# An antibody Fv against Campylobacter ThiS

The target is the thiamine biosynthesis protein ThiS from Campylobacter: MKIKINGEFAEVSEGLSVFEYLEQNGFCLDRVAVEKDGEILSKTLWKATNLSDGKSYEIVEFVGGG

The starting Fv, with VH and VL each numbered sequentially, is: VH: QVQLVQSGAEVKKPGASVKVSCKASGYTSKIELSNWMRQAPGQGLEWMGWIMVYSSDTKYADKFQGRVTFTLDTSISTAYMELSRLRSDDTAVYYCAREIYVGKRTKPYWGQGTLVTVSS VL: DVVMTQSPLSLPVTLGQPASISCRSSQSLLYSDGNNYLHWYLQKPGQSPQLLIYKASNRDSGVPDRFSGSGSGTDFTLKISRVEAEDVGVYYCMQALGSTTTFGQGTKLEIK

Backbone model:
């Protein structure tokens, strides 16, 4: 399925969690924030939240320099 | 315009604690991470740790683990750093630096620094 | 802990001449996302540090194009093609890989 991540469409497997997506794409999980449809998604919900068709996600990485 | 304003200079005795504040203004994003650094007179920058504003997750540098605590008061957009059991080699300028999600990426903003002097 | 080593620690330069600062890390800063988590900061006299270069080679907004960063893994370089008077200060490399941050010792750039 295709979902919108950081303003661009990405192809993802059905049933893929937010946590699995971050892990598979090599994000530094300690310094990442996620918004789902403009709302902050708590880190405690990443494993329980599957990426959904028709939803928009922002992944914000804090890297010390931007 | 983003501004970070830190609390004023402090003079402390060995064994005391100090709490430095860092108030942010000029933006509305809740997606930010607050770093704390210090710089002893004539020395380089030293990272103390960070606090993630939206989750309150913290990471402390090993050197400061057990002596430093980061807290937040989000109602007044203020981060705090408290360092306990002060000793003379804790004399330094303490900086907050916030990575703030503004527009499409995070950007680092630094406070003006807070001089903490520890002397008998 | 990741150790960051800068050289030189003192850099006197004639106005208009190039300058080069080296930074070496004790561990690779190249992450699985293809980025090097190495940044360069400048602290001008009496000021707070300011970002120059992020992720090894990207200039922050407003940074003049005479500044450039290069390198990968453990060895990184900041270059100034033509030093100007406002470039005076202390330059720090900084690693931000994973959850921790480490600064280099700093390089003091002065006009001779």
């Amino acid at each position: 399925m295709k979902i919108k991540i950081n303003g661009e469409f990405a192809e993802v497997s059905e049933g893929l969690s937010v946590f699995e997506y971050l892990e598979q794409n090599g994000f530094c999980l300690d310094r990442v924030a996620v918004e789902k449809d403009g709302e902050i998604l708590s880190k405690t919900l990443w494993k329980a939240t599957n990426l959904s068709d028709g939803k928009s996600y922002e992944i914000v990485e804090f890297v010390g320099g931007g | 315009q983003v501004q970070l304003v830190q609390s004023g200079a402090e003079v402390k005795k060995p064994g005391a604690s100090v709490k430095v504040s860092c108030k942010a203004s000029g933006y509305t994003s809740k997606i930010e991470l607050s770093n704390w650094m210090r710089q002893a007179p004539g020395q380089g920058l030293e990272w103390m740790g960070w606090i993630m504003v939206y989750s309150s997750d913290t990471k402390y540098a090993d050197k400061f683990q057990g002596r430093v605590t980061f807290t937040l008061d989000t109602s007044i957009s203020t981060a705090y750093m408290e360092l306990s059991r002060l000793r003379s080699d804790d004399t330094a300028v303490y900086y907050c630096a916030r990575e703030i999600y503004v527009g499409k990426r995070t950007k680092p903003y630094w406070g003006q620094g807070t001089l903490v002097t520890v002397s008998s | 802990d990741v150790v960051m080593t800068q050289s030189p620690l003192s850099l006197p330069v004639t106005l208009g001449q190039p300058a080069s600062i080296s930074c070496r890390s004790s561990q690779s800063l190249l992450y699985s996302d293809g980025n090097n988590y190495l940044h360069w900061y400048l602290q001008k006299p009496g000021q707070s540090p300011q970002l120059l270069i992020y992720k090894a080679s990207n200039r922050d907004s407003g940074v003049p194009d005479r500044f450039s960063g290069s390198g990968s893994g453990t060895d990184f370089t900041l270059k100034i093609s033509r030093v100007e008077a406002e470039d005076v200060g202390v330059y720090y490399c900084m690693q931000a890989l994973g959850s921790t941050t480490t600064f280099g010792q700093g390089t003091k750039l002065e006009i001779k």

All structures and shifts in binding described here are computed, not measured.

## Around target D30, R31 and the glycine tail

The first candidate, VH W50F in CDR-H2, is predicted to be neutral. Phenylalanine rests against target D30 and R31 as tryptophan does, so the smaller ring seems sufficient. The parent sequence is replaced only when a candidate ranks higher, so it stays as it is.

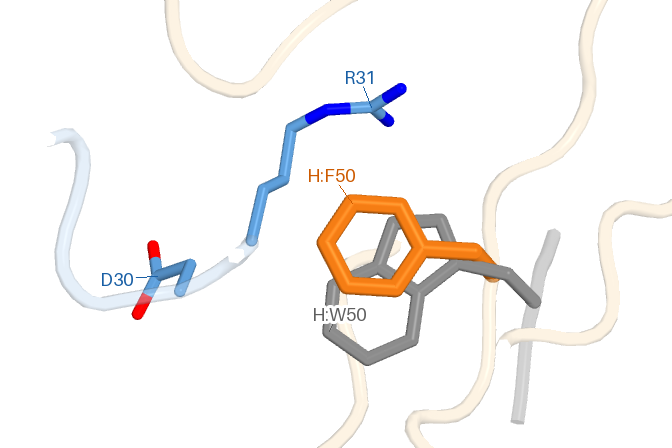
VH W50F beside target D30 and R31, with the old side chain gray, the new one orange and target residues blue. The close-ups each come from a single predicted structure, whose polar contacts are dashed; only those that persist from model to model count as bonds in the text.

VL G98V, in CDR-L3, ranks level with the parent sequence. This position hydrogen-bonds to target R31 through its backbone, which valine can also do. An added backbone bond from VL L97 to the same arginine brings no evident benefit.

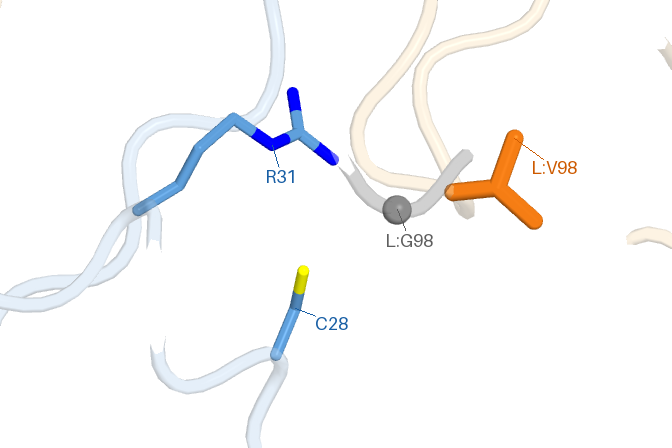
VL G98V with target C28 and R31.

With VH R105E in CDR-H3, predicted affinity holds steady. The arginine only grazes G65 and G66 in the target's tail, and the glutamate has no lasting contact. VH K104 gains a salt bridge to target E58, but the change is not kept.

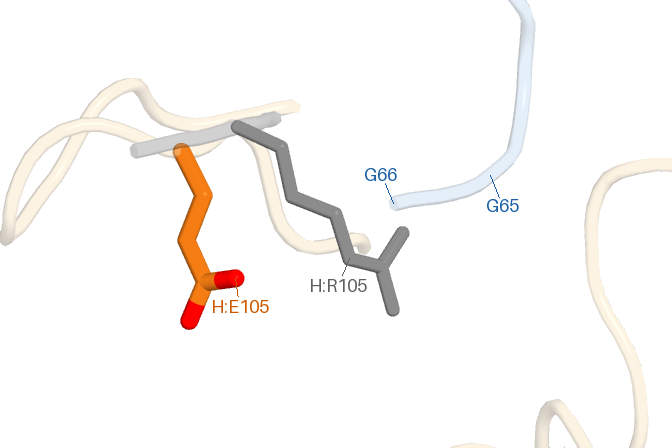
VH R105E near target G65 and G66.

VL T101Q, in CDR-L3, is also predicted to be neutral. Both residues brush target R31, and glutamine just reaches target G64. A salt bridge appears between VH E99 and target R31, showing again that a new contact need not lift a design.

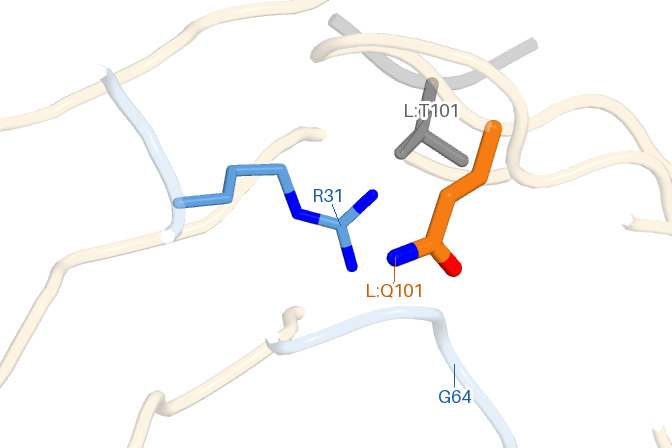
VL T101Q with target R31 and G64.

## The VH loops, from target K43 to F62

VH D57Q, in CDR-H2, leaves the ranking about the same. Aspartate lies at the edge of target K43, while the longer glutamine hydrogen-bonds to target D30 and K43. These bonds may do little more than replace bonds to water.

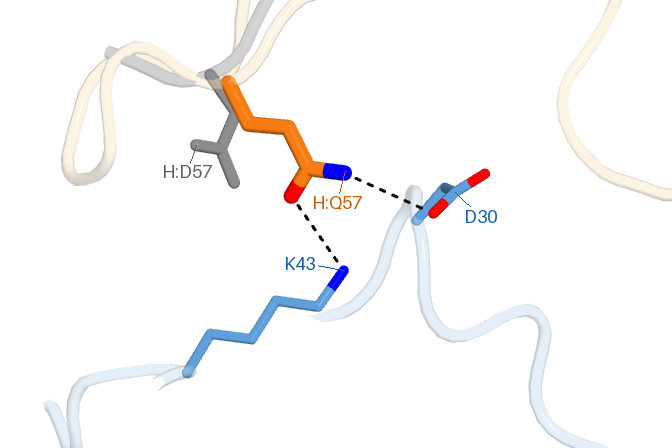
VH D57Q with target D30 and K43.

Predicted affinity falls with VH Y101H in CDR-H3. Tyrosine lies against target V60 and hydrogen-bonds to target E58. The shorter histidine may be unable to do both, though no reliable bound structure is available to confirm this.

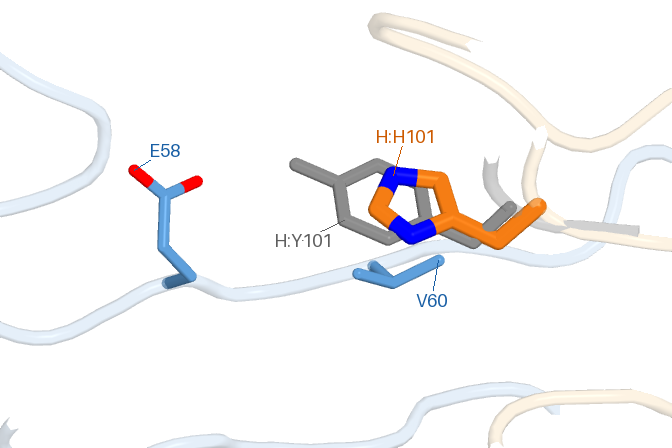
VH Y101H with target E58 and V60.

VH L33Y, in CDR-H1, ranks lower. Leucine makes a nonpolar contact with target F62, and a bulky tyrosine might crowd that spot. This is tentative, because the candidate cannot be placed on the target with confidence.

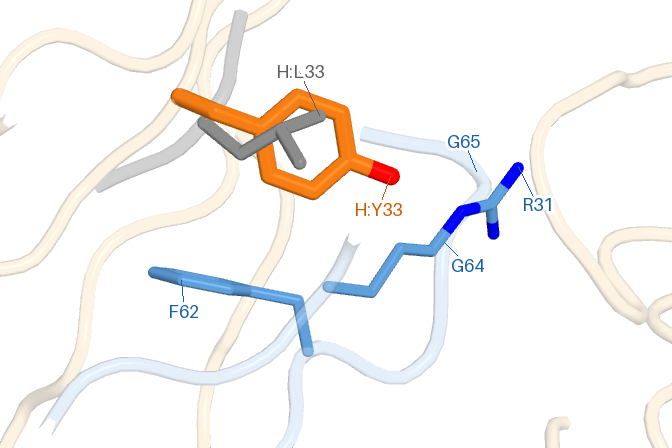
VH L33Y with target R31, F62, G64 and G65.

VH S55N, in CDR-H2, is predicted to be beneficial and joins the parent sequence. Serine has no stable contact, and asparagine only skims target K43. Elsewhere, the backbone of VL T100 gains a hydrogen bond to target R31. The faint local contact does not explain the gain.

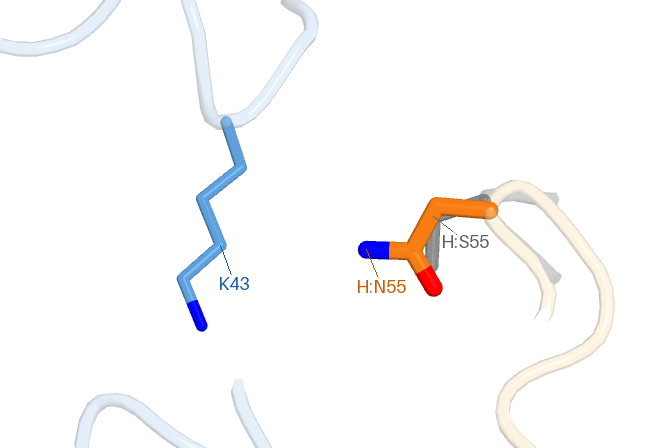
VH S55N near target K43.

VH L33Q/Y101A alters CDR-H1 and CDR-H3 together and is predicted to be deleterious. Glutamine stays against target F62 and bonds to the backbone of target G65, while alanine keeps target V60 but loses the bond to E58. The Fv shifts, making new contacts through VH I31 and K104 but taking VH W50 off target D30 and R31, and VH M52 off R31. Neither change can be blamed alone.

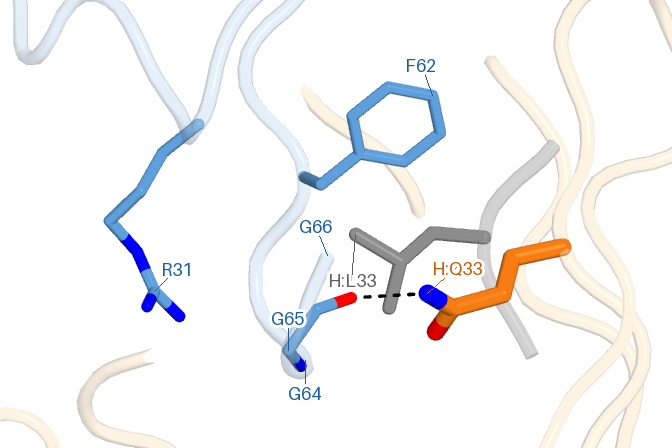
VH L33Q with target R31, F62 and G64 to G66.

## CDR-H2 and the VL side of the tail

With VH W50F in CDR-H2 and VL H39S in CDR-L1, the modelled interface improves, and both changes are carried forward. Phenylalanine preserves the contacts with target D30 and R31. Histidine presses on target G64 and G65 and bonds to the backbone of V63 and G65, whereas serine bonds to that of G64.

VL Y41 loses its own bond to target G64, but VH E99, T106 and Y54 gain bonds to the target backbone at G65, G66 and K43, respectively. Since VH W50F alone was neutral, the small serine may be letting the tail settle differently, although it is never tested by itself.

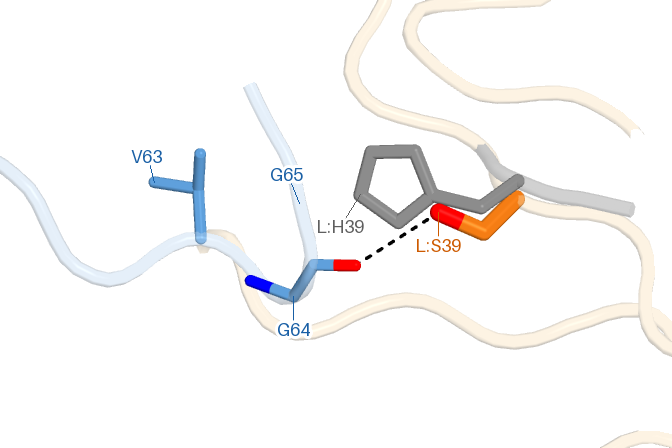
VL H39S with target V63, G64 and G65.

Predicted affinity falls sharply with VH D57T in CDR-H2. A glancing contact with target K43 gives way to one with target D30. The bonds just gained by VH E99, T106 and Y54 disappear, although VL Y41 recovers its own. Glutamine was tolerated here in an earlier parent sequence, so threonine's branched shape is a likelier cause than the lost charge.

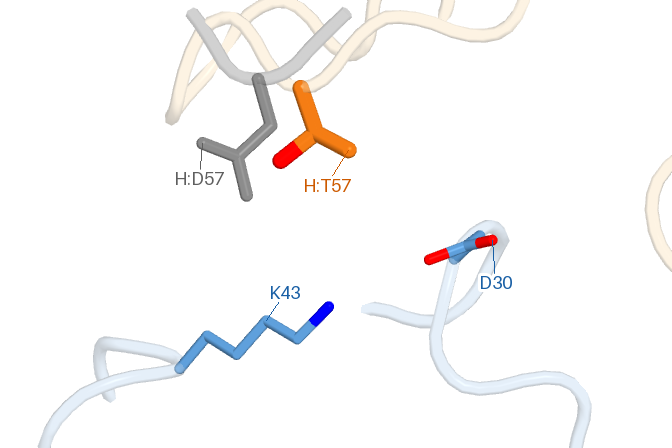
VH D57T with target D30 and K43.

VL D33N, in CDR-L1, ranks higher and becomes the parent sequence. Aspartate puts a negative charge close to target E61. Asparagine, similar in size but uncharged, probably relieves that repulsion while only brushing target N25, F27 and E61. VL Y37 takes over from VL Y31 in bonding to target E61, and VH T106 gains a bond to that residue's backbone.

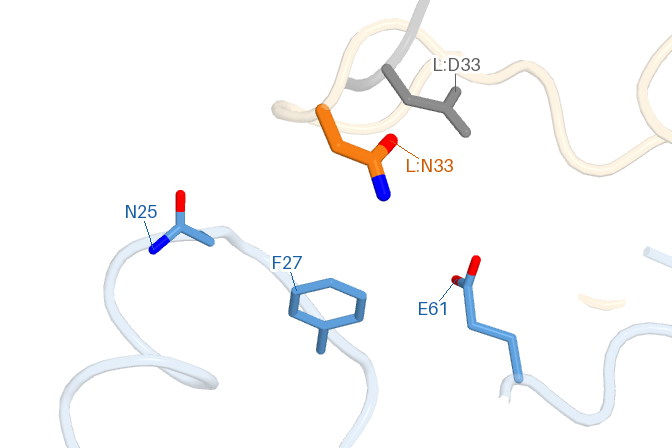
VL D33N with target N25, F27 and E61.

With VL A96Y in CDR-L3, the modelled interface deteriorates badly. Alanine sits against target V63; tyrosine keeps that contact, bonds to the valine's backbone and reaches target G64. However, VH F50 leaves target D30, VH R105 leaves target G66, and VH Y54 loses its bond to target K43. The large ring appears to fit only by disturbing the rest of the site.

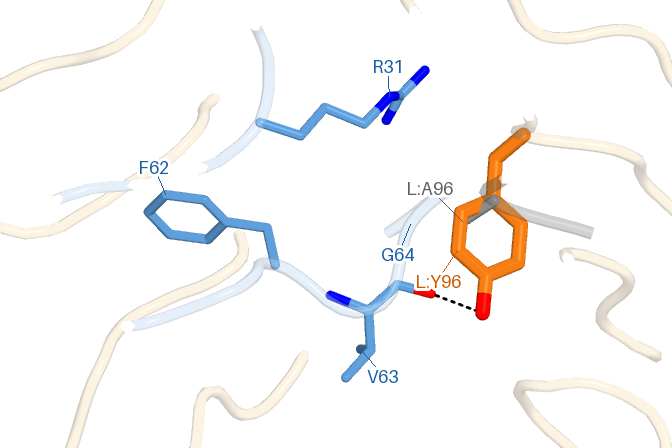
VL A96Y with target R31, F62, V63 and G64.

## VH contacts with target I40 and F62

VH Y54N, in CDR-H2, is predicted to be deleterious. Tyrosine covers target I40 and S42 and bonds to the backbone of K43. Asparagine hardly reaches target I40, suggesting that the ring's length and surface matter.

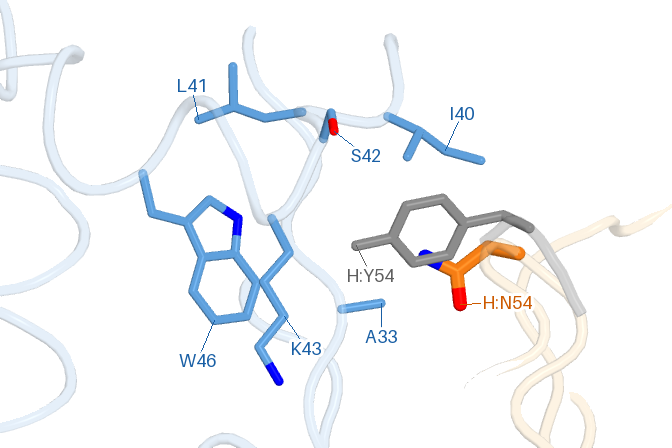
VH Y54N with target A33, I40 to K43, and W46.

The candidate carrying VH E32F in CDR-H1 ranks lower. Either residue makes only marginal contact with target F62, so the added ring finds little to lie against. VH M52 regains target R31 while VH Y54 loses its bond to target K43, which leaves the cause unclear.

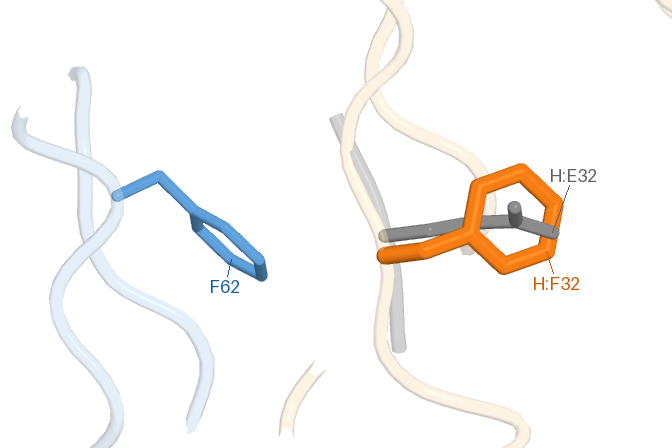
VH E32F near target F62.

VH E99R, in CDR-H3, ranks far lower. Glutamate lies against target F62 and G64 and hydrogen-bonds to the backbone of V63 and G64. Arginine is longer and positive, and its side chain cannot accept bonds from backbone NH groups. That plausibly undoes the hold on the tail, but the candidate yields no dependable structure.

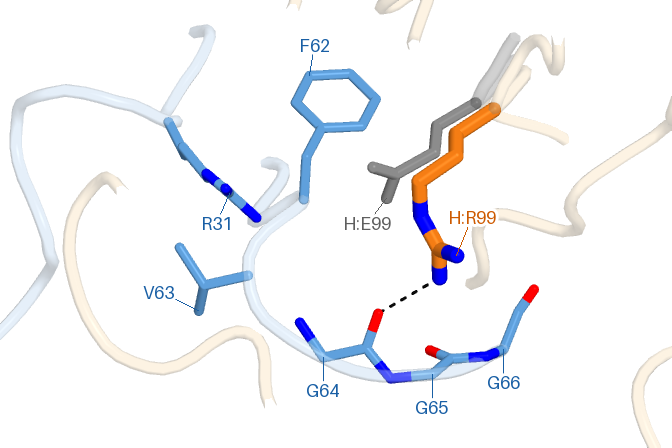
VH E99R with target R31 and F62 to G66.

## The target's G26 loop and F62

Predicted affinity rises with VL Y31A in CDR-L1, and the change is kept. Tyrosine lies on target G26 and F27 and bonds to the backbone of G26 and C28, whereas alanine scarcely meets G26. VL S32 and N33 now bond to the target backbone at G26 and N25, respectively, though VH T106 loses a bond to target G66. Removing the ring may let these smaller neighbours approach.

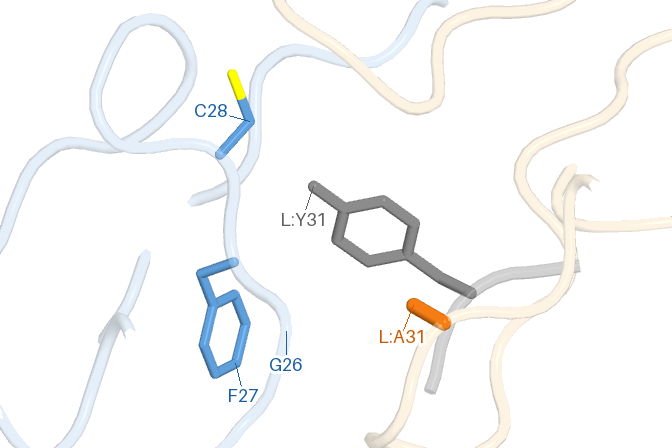
VL Y31A with target G26, F27 and C28.

The modelled interface deteriorates with VH M52G in CDR-H2. Methionine leans on target F62, while glycine makes no stable contact, and VH Y54 loses its bond to target K43. Lost nonpolar surface and a looser loop could both contribute.

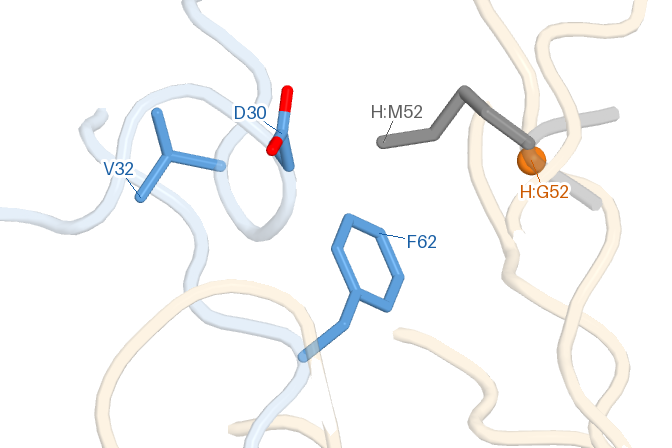
VH M52G with target D30, V32 and F62.

## The whole interface

The best design carries VH W50F/S55N and VL Y31A/D33N/H39S, and its predicted affinity is far above that of the start. Its sequence is: VH: QVQLVQSGAEVKKPGASVKVSCKASGYTSKIELSNWMRQAPGQGLEWMGFIMVYNSDTKYADKFQGRVTFTLDTSISTAYMELSRLRSDDTAVYYCAREIYVGKRTKPYWGQGTLVTVSS VL: DVVMTQSPLSLPVTLGQPASISCRSSQSLLASNGNNYLSWYLQKPGQSPQLLIYKASNRDSGVPDRFSGSGSGTDFTLKISRVEAEDVGVYYCMQALGSTTTFGQGTKLEIK

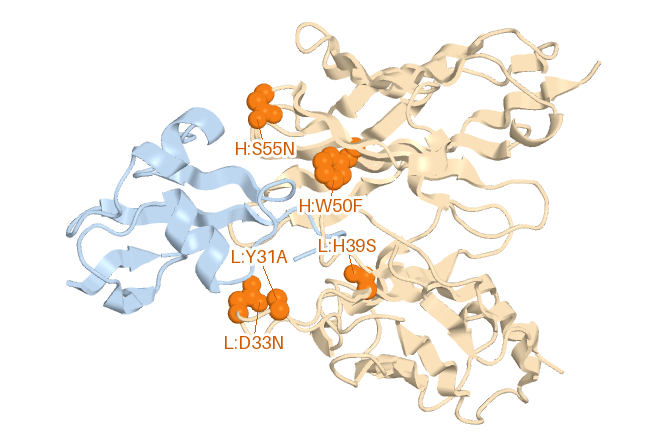
The final complex, with the target pale blue, the Fv pale orange and side chains that differ from the start as orange spheres.

In this confidently modelled interface, the predictions favor holding the target's tail by its backbone and surrounding target F62 with nonpolar side chains. That means glutamate at VH 99 to accept hydrogen bonds, with VH I31, L33 and M52 against the ring. Tyrosines are favored at VH 54 and 101, where each combines a nonpolar contact (target I40 or V60) with a hydrogen bond (the target K43 backbone or E58). Either tryptophan or phenylalanine serves at VH 50, beside target D30 and R31, and the CDR-L3 backbone also holds that arginine.

In VL, the predictions favor small or uncharged residues: alanine at 31 and 96, asparagine at 33 and, alongside VH F50, serine at 39. They disfavor a negative charge beside target E61, bulky rings at VL 96 or VH 32 and 33, threonine at VH 57, arginine at VH 99, and trimming the side chains at VH 52, 54 or 101.